# Fitting an antibody Fv to an RNA polymerase sigma subunit

The surface covered by this antibody Fv was a largely helical face of an RNA polymerase sigma subunit. One stretch presented a tyrosine, a methionine and a glutamate, and a second offered hydrophobic side chains among polar ones. All structures and outcomes here were computational predictions, not assay results.

Target sequence: MLNKIRKQKIGDKEYSFKMTNRTIRKIDEKYGNYGSVIYGLMEGQQFYTNALRLVSMCCVDKEKVLINKEENTYEEKIKEWDIEELENVITGQQYQEITNLAVELYIDYMGLNKNNEEETKNKEAKKEKN

Starting Fv: VH: QVQLQESGPGLVKPSETLSLTCTVSGFTRTHLGVHWVRQAPGKGLEWLGVIYSRGYTFYNTPFTSRLTISVDTSKNQFSLKLSSVTAADTAVYYCARTQDGAFLHWGQGTLVTVSS VL: EIVLTQSPDFQSVTPKEKVTITCRASQSVDNFFHWYQQKPDQSPKLLIKHADNLHSGIPSRFSGSGSGTDFTLTINSLEAEDAATYYCQQSLIFLTTFGQGTKLEIK

Backbone model:
Amino acid sequence: MLNKIRKQKIGDKEYSFKMTNRTIRKIDEKYGNYGSVIYGLMEGQQFYTNALRLVSMCCVDKEKVLINKEENTYEEKIKEWDIEELENVITGQQYQEITNLAVELYIDYMGLNKNNEEETKNKEAKKEKN
Amino acid sequence: QVQLQESGPGLVKPSETLSLTCTVSGFTRTHLGVHWVRQAPGKGLEWLGVIYSRGYTFYNTPFTSRLTISVDTSKNQFSLKLSSVTAADTAVYYCARTQDGAFLHWGQGTLVTVSS
Amino acid sequence: EIVLTQSPDFQSVTPKEKVTITCRASQSVDNFFHWYQQKPDQSPKLLIKHADNLHSGIPSRFSGSGSGTDFTLTINSLEAEDAATYYCQQSLIFLTTFGQGTKLEIK
């Protein structure tokens, strides 16, 4: 459960996601306060924006990034998105999927195993609400 | 203007299930983050748990085996069920919402007495 | 679990005096920390959010300070209506906790 890797399609490509301690540092660096992102997500303040912010820093896939054009030199970096980049490539359906993913990533990260039964009930109820 | 109102039976017998409803009005749509907090007579505040939109729930550790929190988002109604109650469960029960982690909106509370 | 310990449990105070209530967290909660006032037969009322941010409508004689593990609520020039029980709360994680409470009485 705590080591769960979750999959999500972003545009035409599928990526792998897991929230880690790195995610917290990246959010602090980019958005100034991971607490505001998490509480916004969980309490519904800027819910969609904060879901994108969290998921944008949770990817575990690496990509090659050109670092020297003249020498054609690349470096492997963990994939991240700017929010505008995400907005431009995701569909409306993918946006809704990302809101669910964001919450699930945080629950996994916190190790809230006592809520596994509640997650199953939520999936059954979500089938009716989606 | 967010308003919360608790309702339910004021008397519950030992070993039975305590059941309460919280109705939320004054805002639309977010339905996110309804907490339950109780206070035994003459005692402090005790957080029981929370339900967020989409039905994700988190319970305070002592209550994980007995507590169920649920929501009917179409009615903005939140439910609390606490099974196998004893006299120790006698308390005023509040539903409340947070803003950025702080409890800004509280219901008026409802006293539940567990007695034979 | 993050335990919040308030001090004192009880204090009898004279009007116009300065009152200080402390709350210590068992681990750092940064500034995700809040204070409440509760009068008999009433719901708690938010006083201070995020350690030092006075909530709208709360008299300016109330103030908060601290960060990390040590937090203080101060009432400058106590008034009779301030007789109540005061609670601290941490919200660093959504598994929130309250302090045990501090009861203030007027002499």
């Amino acid at each position: 459960m705590l080591n769960k890797i979750r999959k999500q399609k972003i545009g035409d490509k599928e990526y792998s996601f897991k929230m880690t301690n790195r995610t917290i540092r990246k959010i602090d660096e980019k958005y100034g306060n991971y607490g505001s992102v998490i509480y916004g997500l969980m309490e519904g303040q800027q819910f969609y924006t904060n879901a994108l912010r969290l998921v944008s820093m949770c990817c575990v896939d690496k990509e090659k990034v050109l670092i020297n054009k003249e020498e054609n030199t690349y470096e492997e970096k963990i994939k991240e998105w700017d929010i505008e980049e995400l907005e431009n490539v995701i569909t409306g359906q993918q946006y809704q999927e990302i809101t669910n993913l964001a919450v699930e990533l945080y629950i996994d990260y916190m190790g809230l195993n006592k809520n596994n039964e509640e997650e199953t009930k939520n999936k059954e109820a979500k089938k009716e609400k989606n | 203007q967010v308003q919360l109102q608790e309702s339910g039976p004021g008397l519950v017998k030992p070993s039975e299930t305590l059941s309460l409803t919280c109705t939320v009005s004054g805002f639309t749509r977010t339905h996110l983050g309804v907490h339950w907090v109780r206070q035994a007579p003459g005692k402090g505040l005790e957080w029981l748990g929370v339900i967020y939109s989409r039905g994700y729930t988190f319970y305070n550790t002592p209550f994980t085996s007995r507590l169920t929190i649920s929501v009917d988002t179409s009615k903005n109604q939140f439910s609390l069920k606490l099974s196998s109650v004893t006299a120790a469960d006698t308390a005023v029960y509040y539903c409340a919402r947070t803003q950025d982690g702080a409890f800004l909106h509280w219901g008026q509370g409802t006293l539940v007495t567990v007695s034979s | 679990e993050i335990v919040l310990t308030q001090s004192p449990d009880f204090q009898s105070v004279t009007p116009k005096e300065k009152v200080t209530i402390t709350c210590r967290a068992s681990q750092s909660v940064d500034n995700f920390f809040h204070w409440y006032q509760q009068k008999p037969d009433q719901s708690p009322k938010l006083l201070i959010k995020h350690a030092d941010n006075l909530h709208s409508g709360i008299p300016s004689r109330f103030s908060g300070s601290g960060s990390g593990t040590d937090f203080t609520l101060t009432i400058n020039s106590l008034e009779a209506e301030d007789a109540a029980t005061y609670y601290c709360q941490q919200s660093l994680i959504f598994l929130t906790t309250f302090g045990q409470g501090t009861k203030l009485e007027i002499k």

Numbering is sequential along each chain, not by an antibody scheme. Binder residues are marked heavy or light, and the rest belong to the target.

At the start, heavy Thr98 and the backbones of heavy Asp100 and Gly101 hydrogen-bonded to target Glu43. Aromatic side chains of heavy CDR2 covered target Met42, Val103, Ile107 and Leu112, while the light CDR3 backbone bonded to target Tyr39. Each variant was built on the best design so far, called the parent.

## Variant 1

The combination of leucine in place of heavy Gly55, tyrosine in place of heavy Thr57 and isoleucine in place of light Leu92 was worth a look, because it greatly impaired predicted binding. These positions had made little or no steady contact, and the variant could not be placed reliably on the target. Losing glycine may have strained heavy CDR2, but the contacts offered no explanation. The parent was kept.

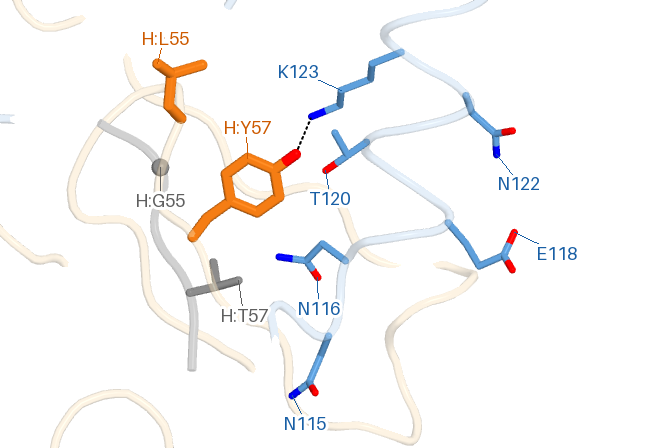
Tyrosine in place of heavy Thr57 and leucine in place of heavy Gly55, with old side chains gray, new ones orange and target residues, including Asn115 and Asn122, blue. Dashes in these pictures mark polar contacts in a single prediction; only those that persist from model to model count as bonds in the text.

## Variant 2

Grafting on asparagine in place of heavy Leu32, tryptophan in place of heavy Phe58 and serine in place of heavy Gly101 greatly loosened the parent's predicted grip. Heavy Leu32 and Gly101 had both engaged target Glu43, and heavy Phe58 had covered target Met42, Ile107 and Leu112. No dependable binding arrangement emerged, and no single substitution could be blamed. All were dropped.

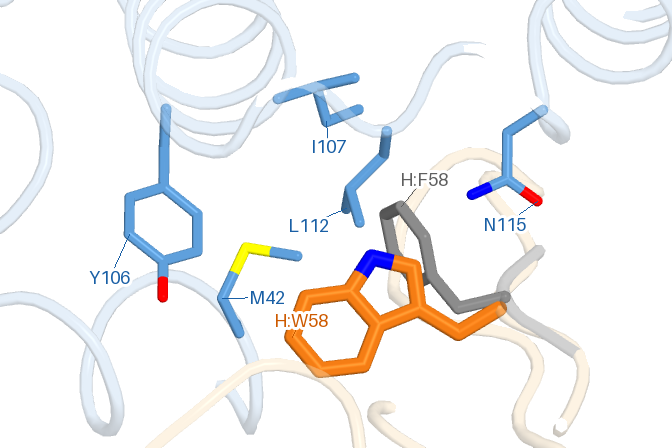
Tryptophan in place of heavy Phe58, laid onto the parent's pose, with target Met42, Ile107 and Leu112.

## Variant 3

In our computational screen, alanine in place of heavy Gly33 with arginine in place of heavy Tyr56 was predicted to strengthen binding. The alanine rested against target Glu43, where glycine had made no lasting contact. The tyrosine had lain on target Val103 and Ile107; arginine kept Ile107 and added a salt bridge to Glu104 and a hydrogen bond to Asn113. Its long stem and charged tip plausibly suited a hydrophobic patch with an acidic rim.

The Fv also shifted. Heavy Ser53 reached target Phe47 and the backbones of Met42 and Gly44, while light Phe32 left target Gly35. This variant became the parent.

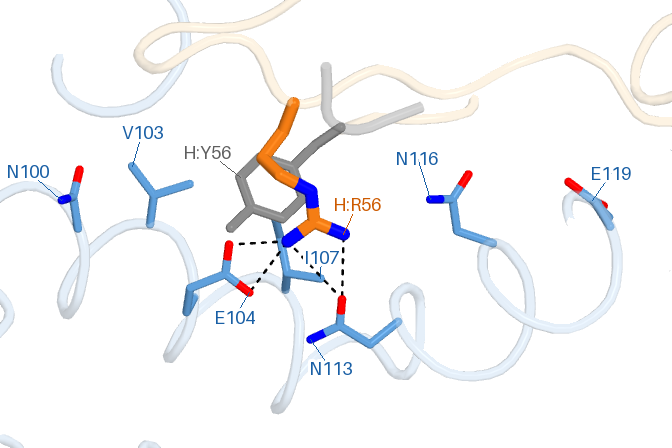
Arginine in place of heavy Tyr56, with target Val103, Glu104, Ile107 and Asn113.

## Variant 4

The variant with aspartate in place of heavy His31 and histidine in place of light Ile93 underperformed the parent in predicted binding. Heavy His31 had leaned on target Phe47 and Tyr48, but aspartate kept only Phe47. The new light histidine met target Met110 more fully than isoleucine had. A short carboxylate may have fitted the aromatic patch poorly enough to outweigh that gain. Neither substitution was kept.

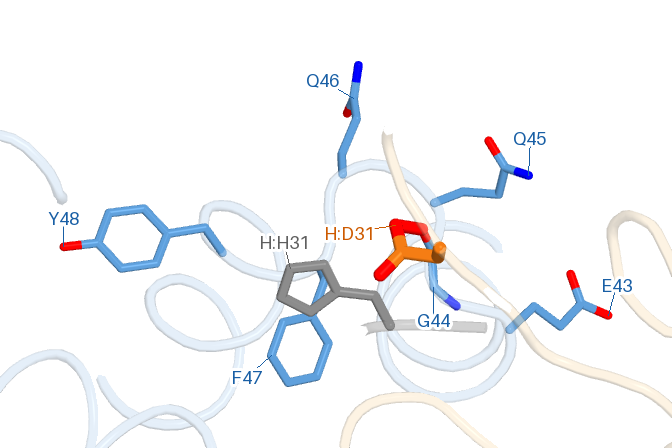
Aspartate in place of heavy His31, with target Phe47 and Tyr48.

## Variant 5

The set of threonine in place of heavy Tyr52, asparagine in place of heavy Arg54 and isoleucine in place of heavy Phe58 deserved a look, because it improved predicted binding. Threonine preserved the contact with target Met42. Asparagine kept both the packing on target Phe47 and the hydrogen bond to Asn100, and added Val103. Isoleucine only grazed the target, whereas phenylalanine had covered its Ile107, Leu112 and Asn116.

Elsewhere, light Phe94 traded target Leu112 for Tyr39, heavy Arg56 settled against target Glu104, and heavy Ser53 lost its bond to target Gly44. Smaller side chains may together have let heavy CDR2 seat better. All three were carried forward.

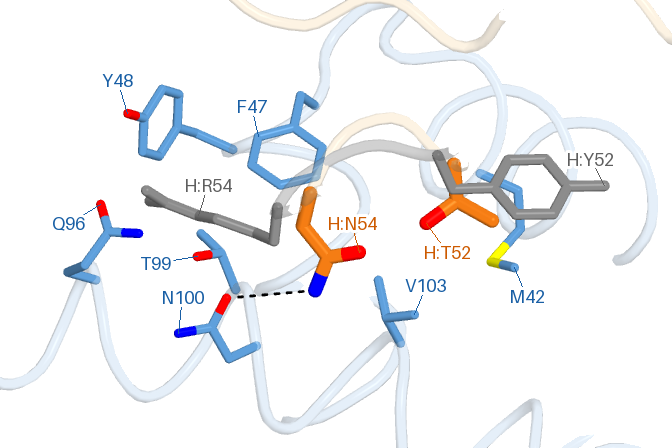
Asparagine in place of heavy Arg54 and threonine in place of heavy Tyr52, with target Met42, Phe47, Asn100 and Val103.

## Variant 6

Introducing tyrosine in place of heavy Leu32 and leucine in place of light Thr96 loosened the modelled grip. The tyrosine, like its predecessor, only brushed target Glu43, and the new leucine gained contact with target Tyr39. However, heavy His31 lost target Tyr48 and heavy Ala33 lost target Glu43, while target Asn113 bonded to the heavy backbone instead of heavy Arg56. The new contacts apparently did not repay these losses, and the parent stood.

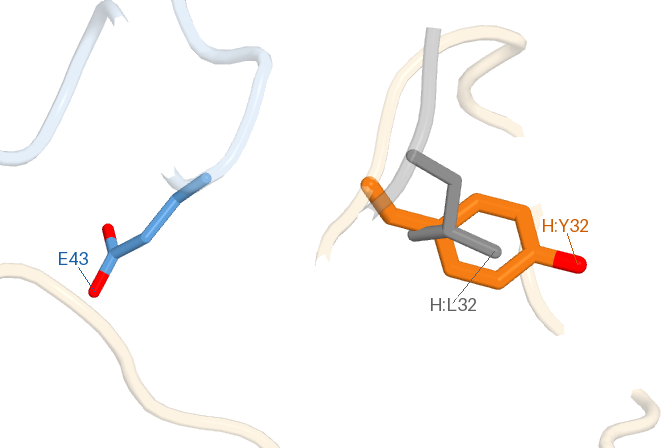
Tyrosine in place of heavy Leu32, with target Glu43.

## Variant 7

Histidine in place of heavy Asn54 with glutamate in place of heavy Gly101 was predicted to weaken binding severely. Histidine retained the asparagine's contacts and added target Thr99. Glutamate lay against target Tyr39, but the backbone bonds from heavy positions 100 and 101 to target Glu43 disappeared, although heavy His35 gained a bond to it. Repulsion between the carboxylates was a plausible cause, though not an isolated one. The pair was discarded.

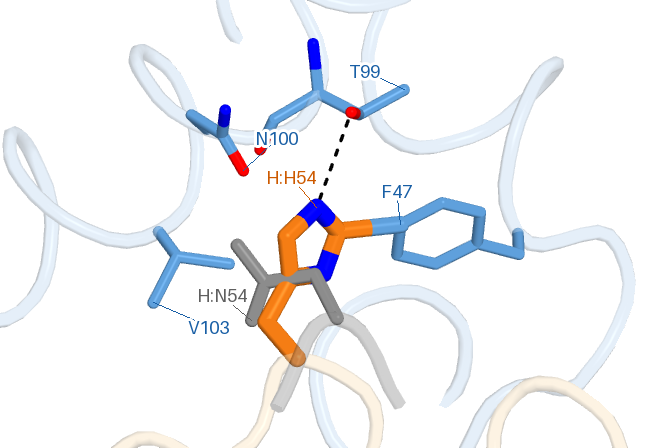
Histidine in place of heavy Asn54, with target Phe47, Thr99, Asn100 and Val103.

## Variant 8

With glutamate in place of heavy Gln99 and tyrosine in place of light Phe32, computed binding roughly paralleled the parent's. Heavy position 99 still only skimmed target Glu43 and Gln45, and either light-chain ring rested on target Tyr39. The added charge and hydroxyl seemed to matter little here, and the parent was retained.

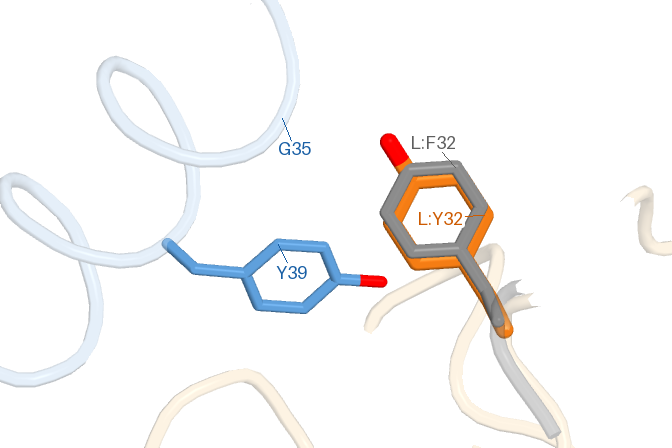
Tyrosine in place of light Phe32, with target Gly35 and Tyr39.

## Variant 9

Glutamine in place of heavy Arg29, lysine in place of heavy Ala33 and leucine in place of light Phe94 merited attention, because together they sharply impaired predicted binding. The arginine had been peripheral, but the alanine had sat against target Glu43 and the phenylalanine against Tyr39, Met42 and Glu43. Lysine may have been too long despite its complementary charge, or the ring may have been missed. Without a trustworthy model of the complex, both remained guesses. The parent stayed.

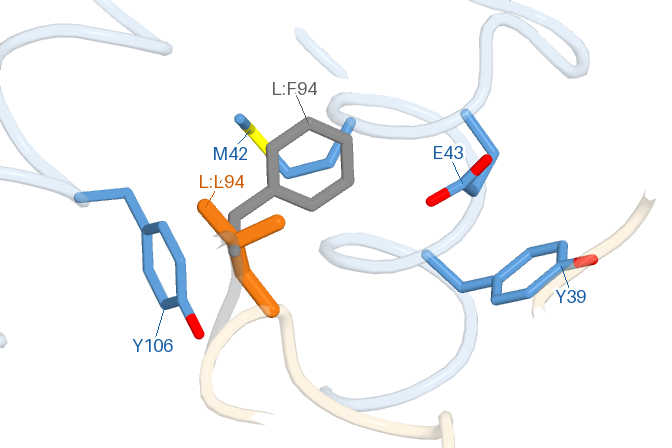
Leucine in place of light Phe94, with target Tyr39, Met42 and Glu43.

## Variant 10

Grafting on serine in place of heavy Ile58 and isoleucine in place of light Ser91 drastically loosened the expected grip. Heavy Ile58 had made only glancing contacts, while the backbone of light Ser91 had bonded to target Tyr39. A bulky branch might have crowded that bond, but the variant found no reliable position from which to judge. Neither change went forward.

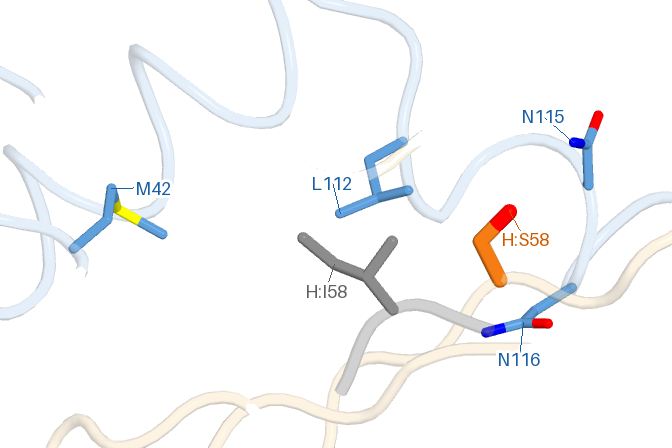
Serine in place of heavy Ile58, with target Met42, Leu112 and Asn116.

## Variant 11

In the screen, alanine in place of heavy Ser53 with alanine in place of light Ser91 was predicted to strengthen binding. Heavy Ala53 gave up the hydroxyl's bonds to the backbones of target Leu41 and Met42. It kept its own backbone bond to Met42 and its contact with Phe47, and gained packing against Glu43. Light Ala91 preserved the backbone bond to target Tyr39. Both sites appeared to need smallness more than a hydroxyl. This variant became the parent.

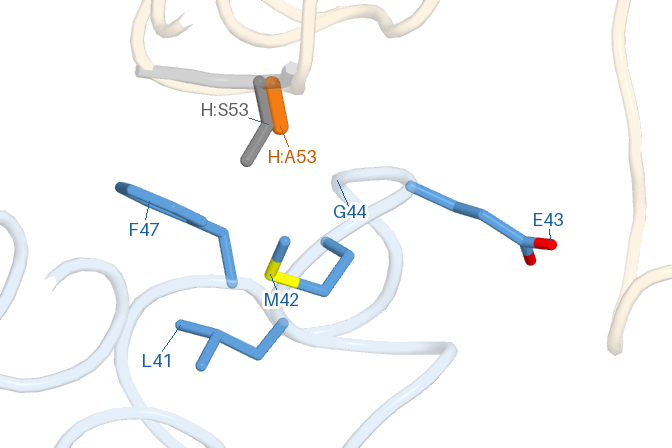
Alanine in place of heavy Ser53, with target Leu41, Met42, Glu43 and Phe47.

## Variant 12

The variant with isoleucine in place of heavy Thr98 and tyrosine in place of light Phe32 fell short of the parent in modelled binding. Isoleucine touched target Glu43 but could not replace threonine's hydrogen bond. Heavy Asp100 and Gly101 also lost their bonds to that glutamate, while heavy His35 gained one. The tyrosine kept target Gly35 but lost Tyr39. Since this tyrosine had been tolerated in variant 8, isoleucine was the likelier cause. The parent was kept.

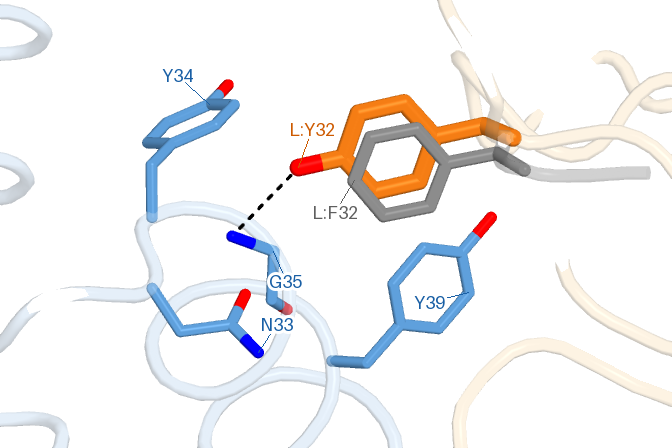
Tyrosine in place of light Phe32, with target Asn33, Gly35 and Tyr39.

## Variant 13

Alanine in place of heavy Thr30 with methionine in place of heavy Gly101 was worth examining, because it hardly moved predicted binding. Heavy position 30 made no steady contact either way. Methionine reached target Tyr39 and preserved the backbone bond to Glu43. Glycine was therefore not essential, which suggested that glutamate's charge mattered more than its size in variant 7. The parent remained.

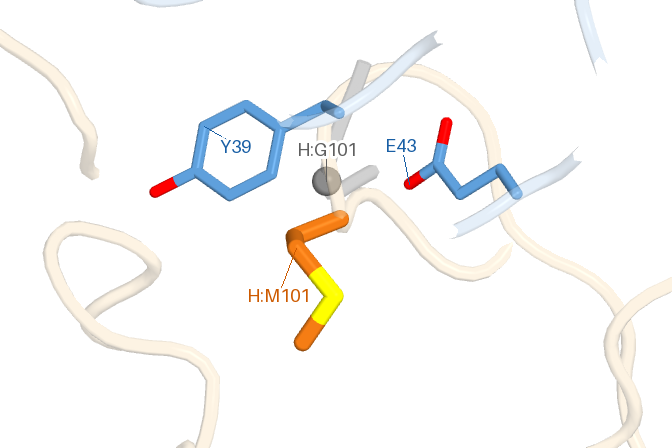
Methionine in place of heavy Gly101, with target Tyr39 and Glu43.

## Variant 14

Putting valine in place of heavy Ala53 and tyrosine in place of light Phe94 loosened the predicted grip. Tyrosine kept the ring's contacts with target Tyr39 and Met42. Valine still touched target Glu43 and Phe47 but lost the backbone bond to Met42, and heavy Asn54 came off target Phe47. Valine's branch may have pushed the loop away. Both substitutions were dropped.

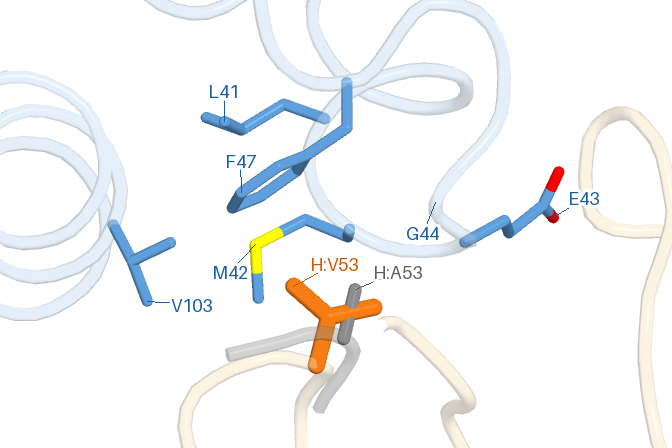
Valine in place of heavy Ala53, with target Met42, Glu43 and Phe47.

## The final design and the target's preferences

Variant 11 was the best overall, with far better predicted binding than the start, although its modelled interface was only moderately certain. It carried heavy Ala33, Thr52, Ala53, Asn54, Arg56 and Ile58, plus light Ala91.

Final Fv: VH: QVQLQESGPGLVKPSETLSLTCTVSGFTRTHLAVHWVRQAPGKGLEWLGVITANGRTIYNTPFTSRLTISVDTSKNQFSLKLSSVTAADTAVYYCARTQDGAFLHWGQGTLVTVSS VL: EIVLTQSPDFQSVTPKEKVTITCRASQSVDNFFHWYQQKPDQSPKLLIKHADNLHSGIPSRFSGSGSGTDFTLTINSLEAEDAATYYCQQALIFLTTFGQGTKLEIK

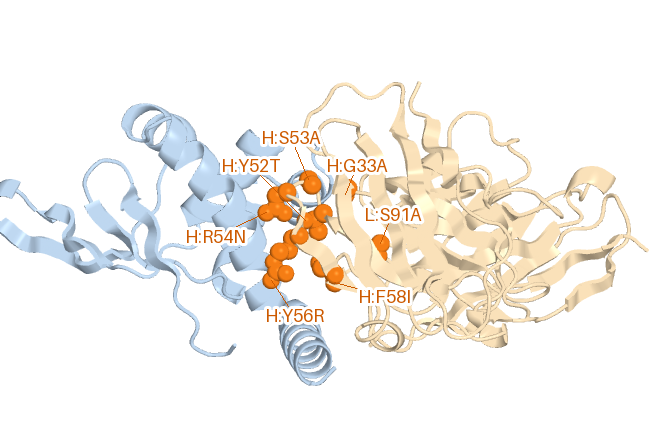
The final complex, with the target pale blue, the binder pale orange and side chains that differ from the start as orange spheres.

Because substitutions always came in groups, preferences at single positions remained inferences. Around target Glu43, the predictions favored a hydroxyl at heavy 98, intact backbone bonds from heavy 100 and 101, and alanine at heavy 33 and 53. In heavy CDR2, they favored compact side chains at 52, 54 and 58, facing target Met42, Asn100 and Leu112, and an arginine at heavy 56 reaching target Glu104. They also favored a small residue at light 91, a ring at light 94 over target Tyr39 and Met42, and histidine at heavy 31 against target Phe47 and Tyr48.

The predictions argued against acids at heavy 31 or 101, a hydrophobic replacement at heavy 98, and added bulk at heavy 33, heavy 53 or light 91.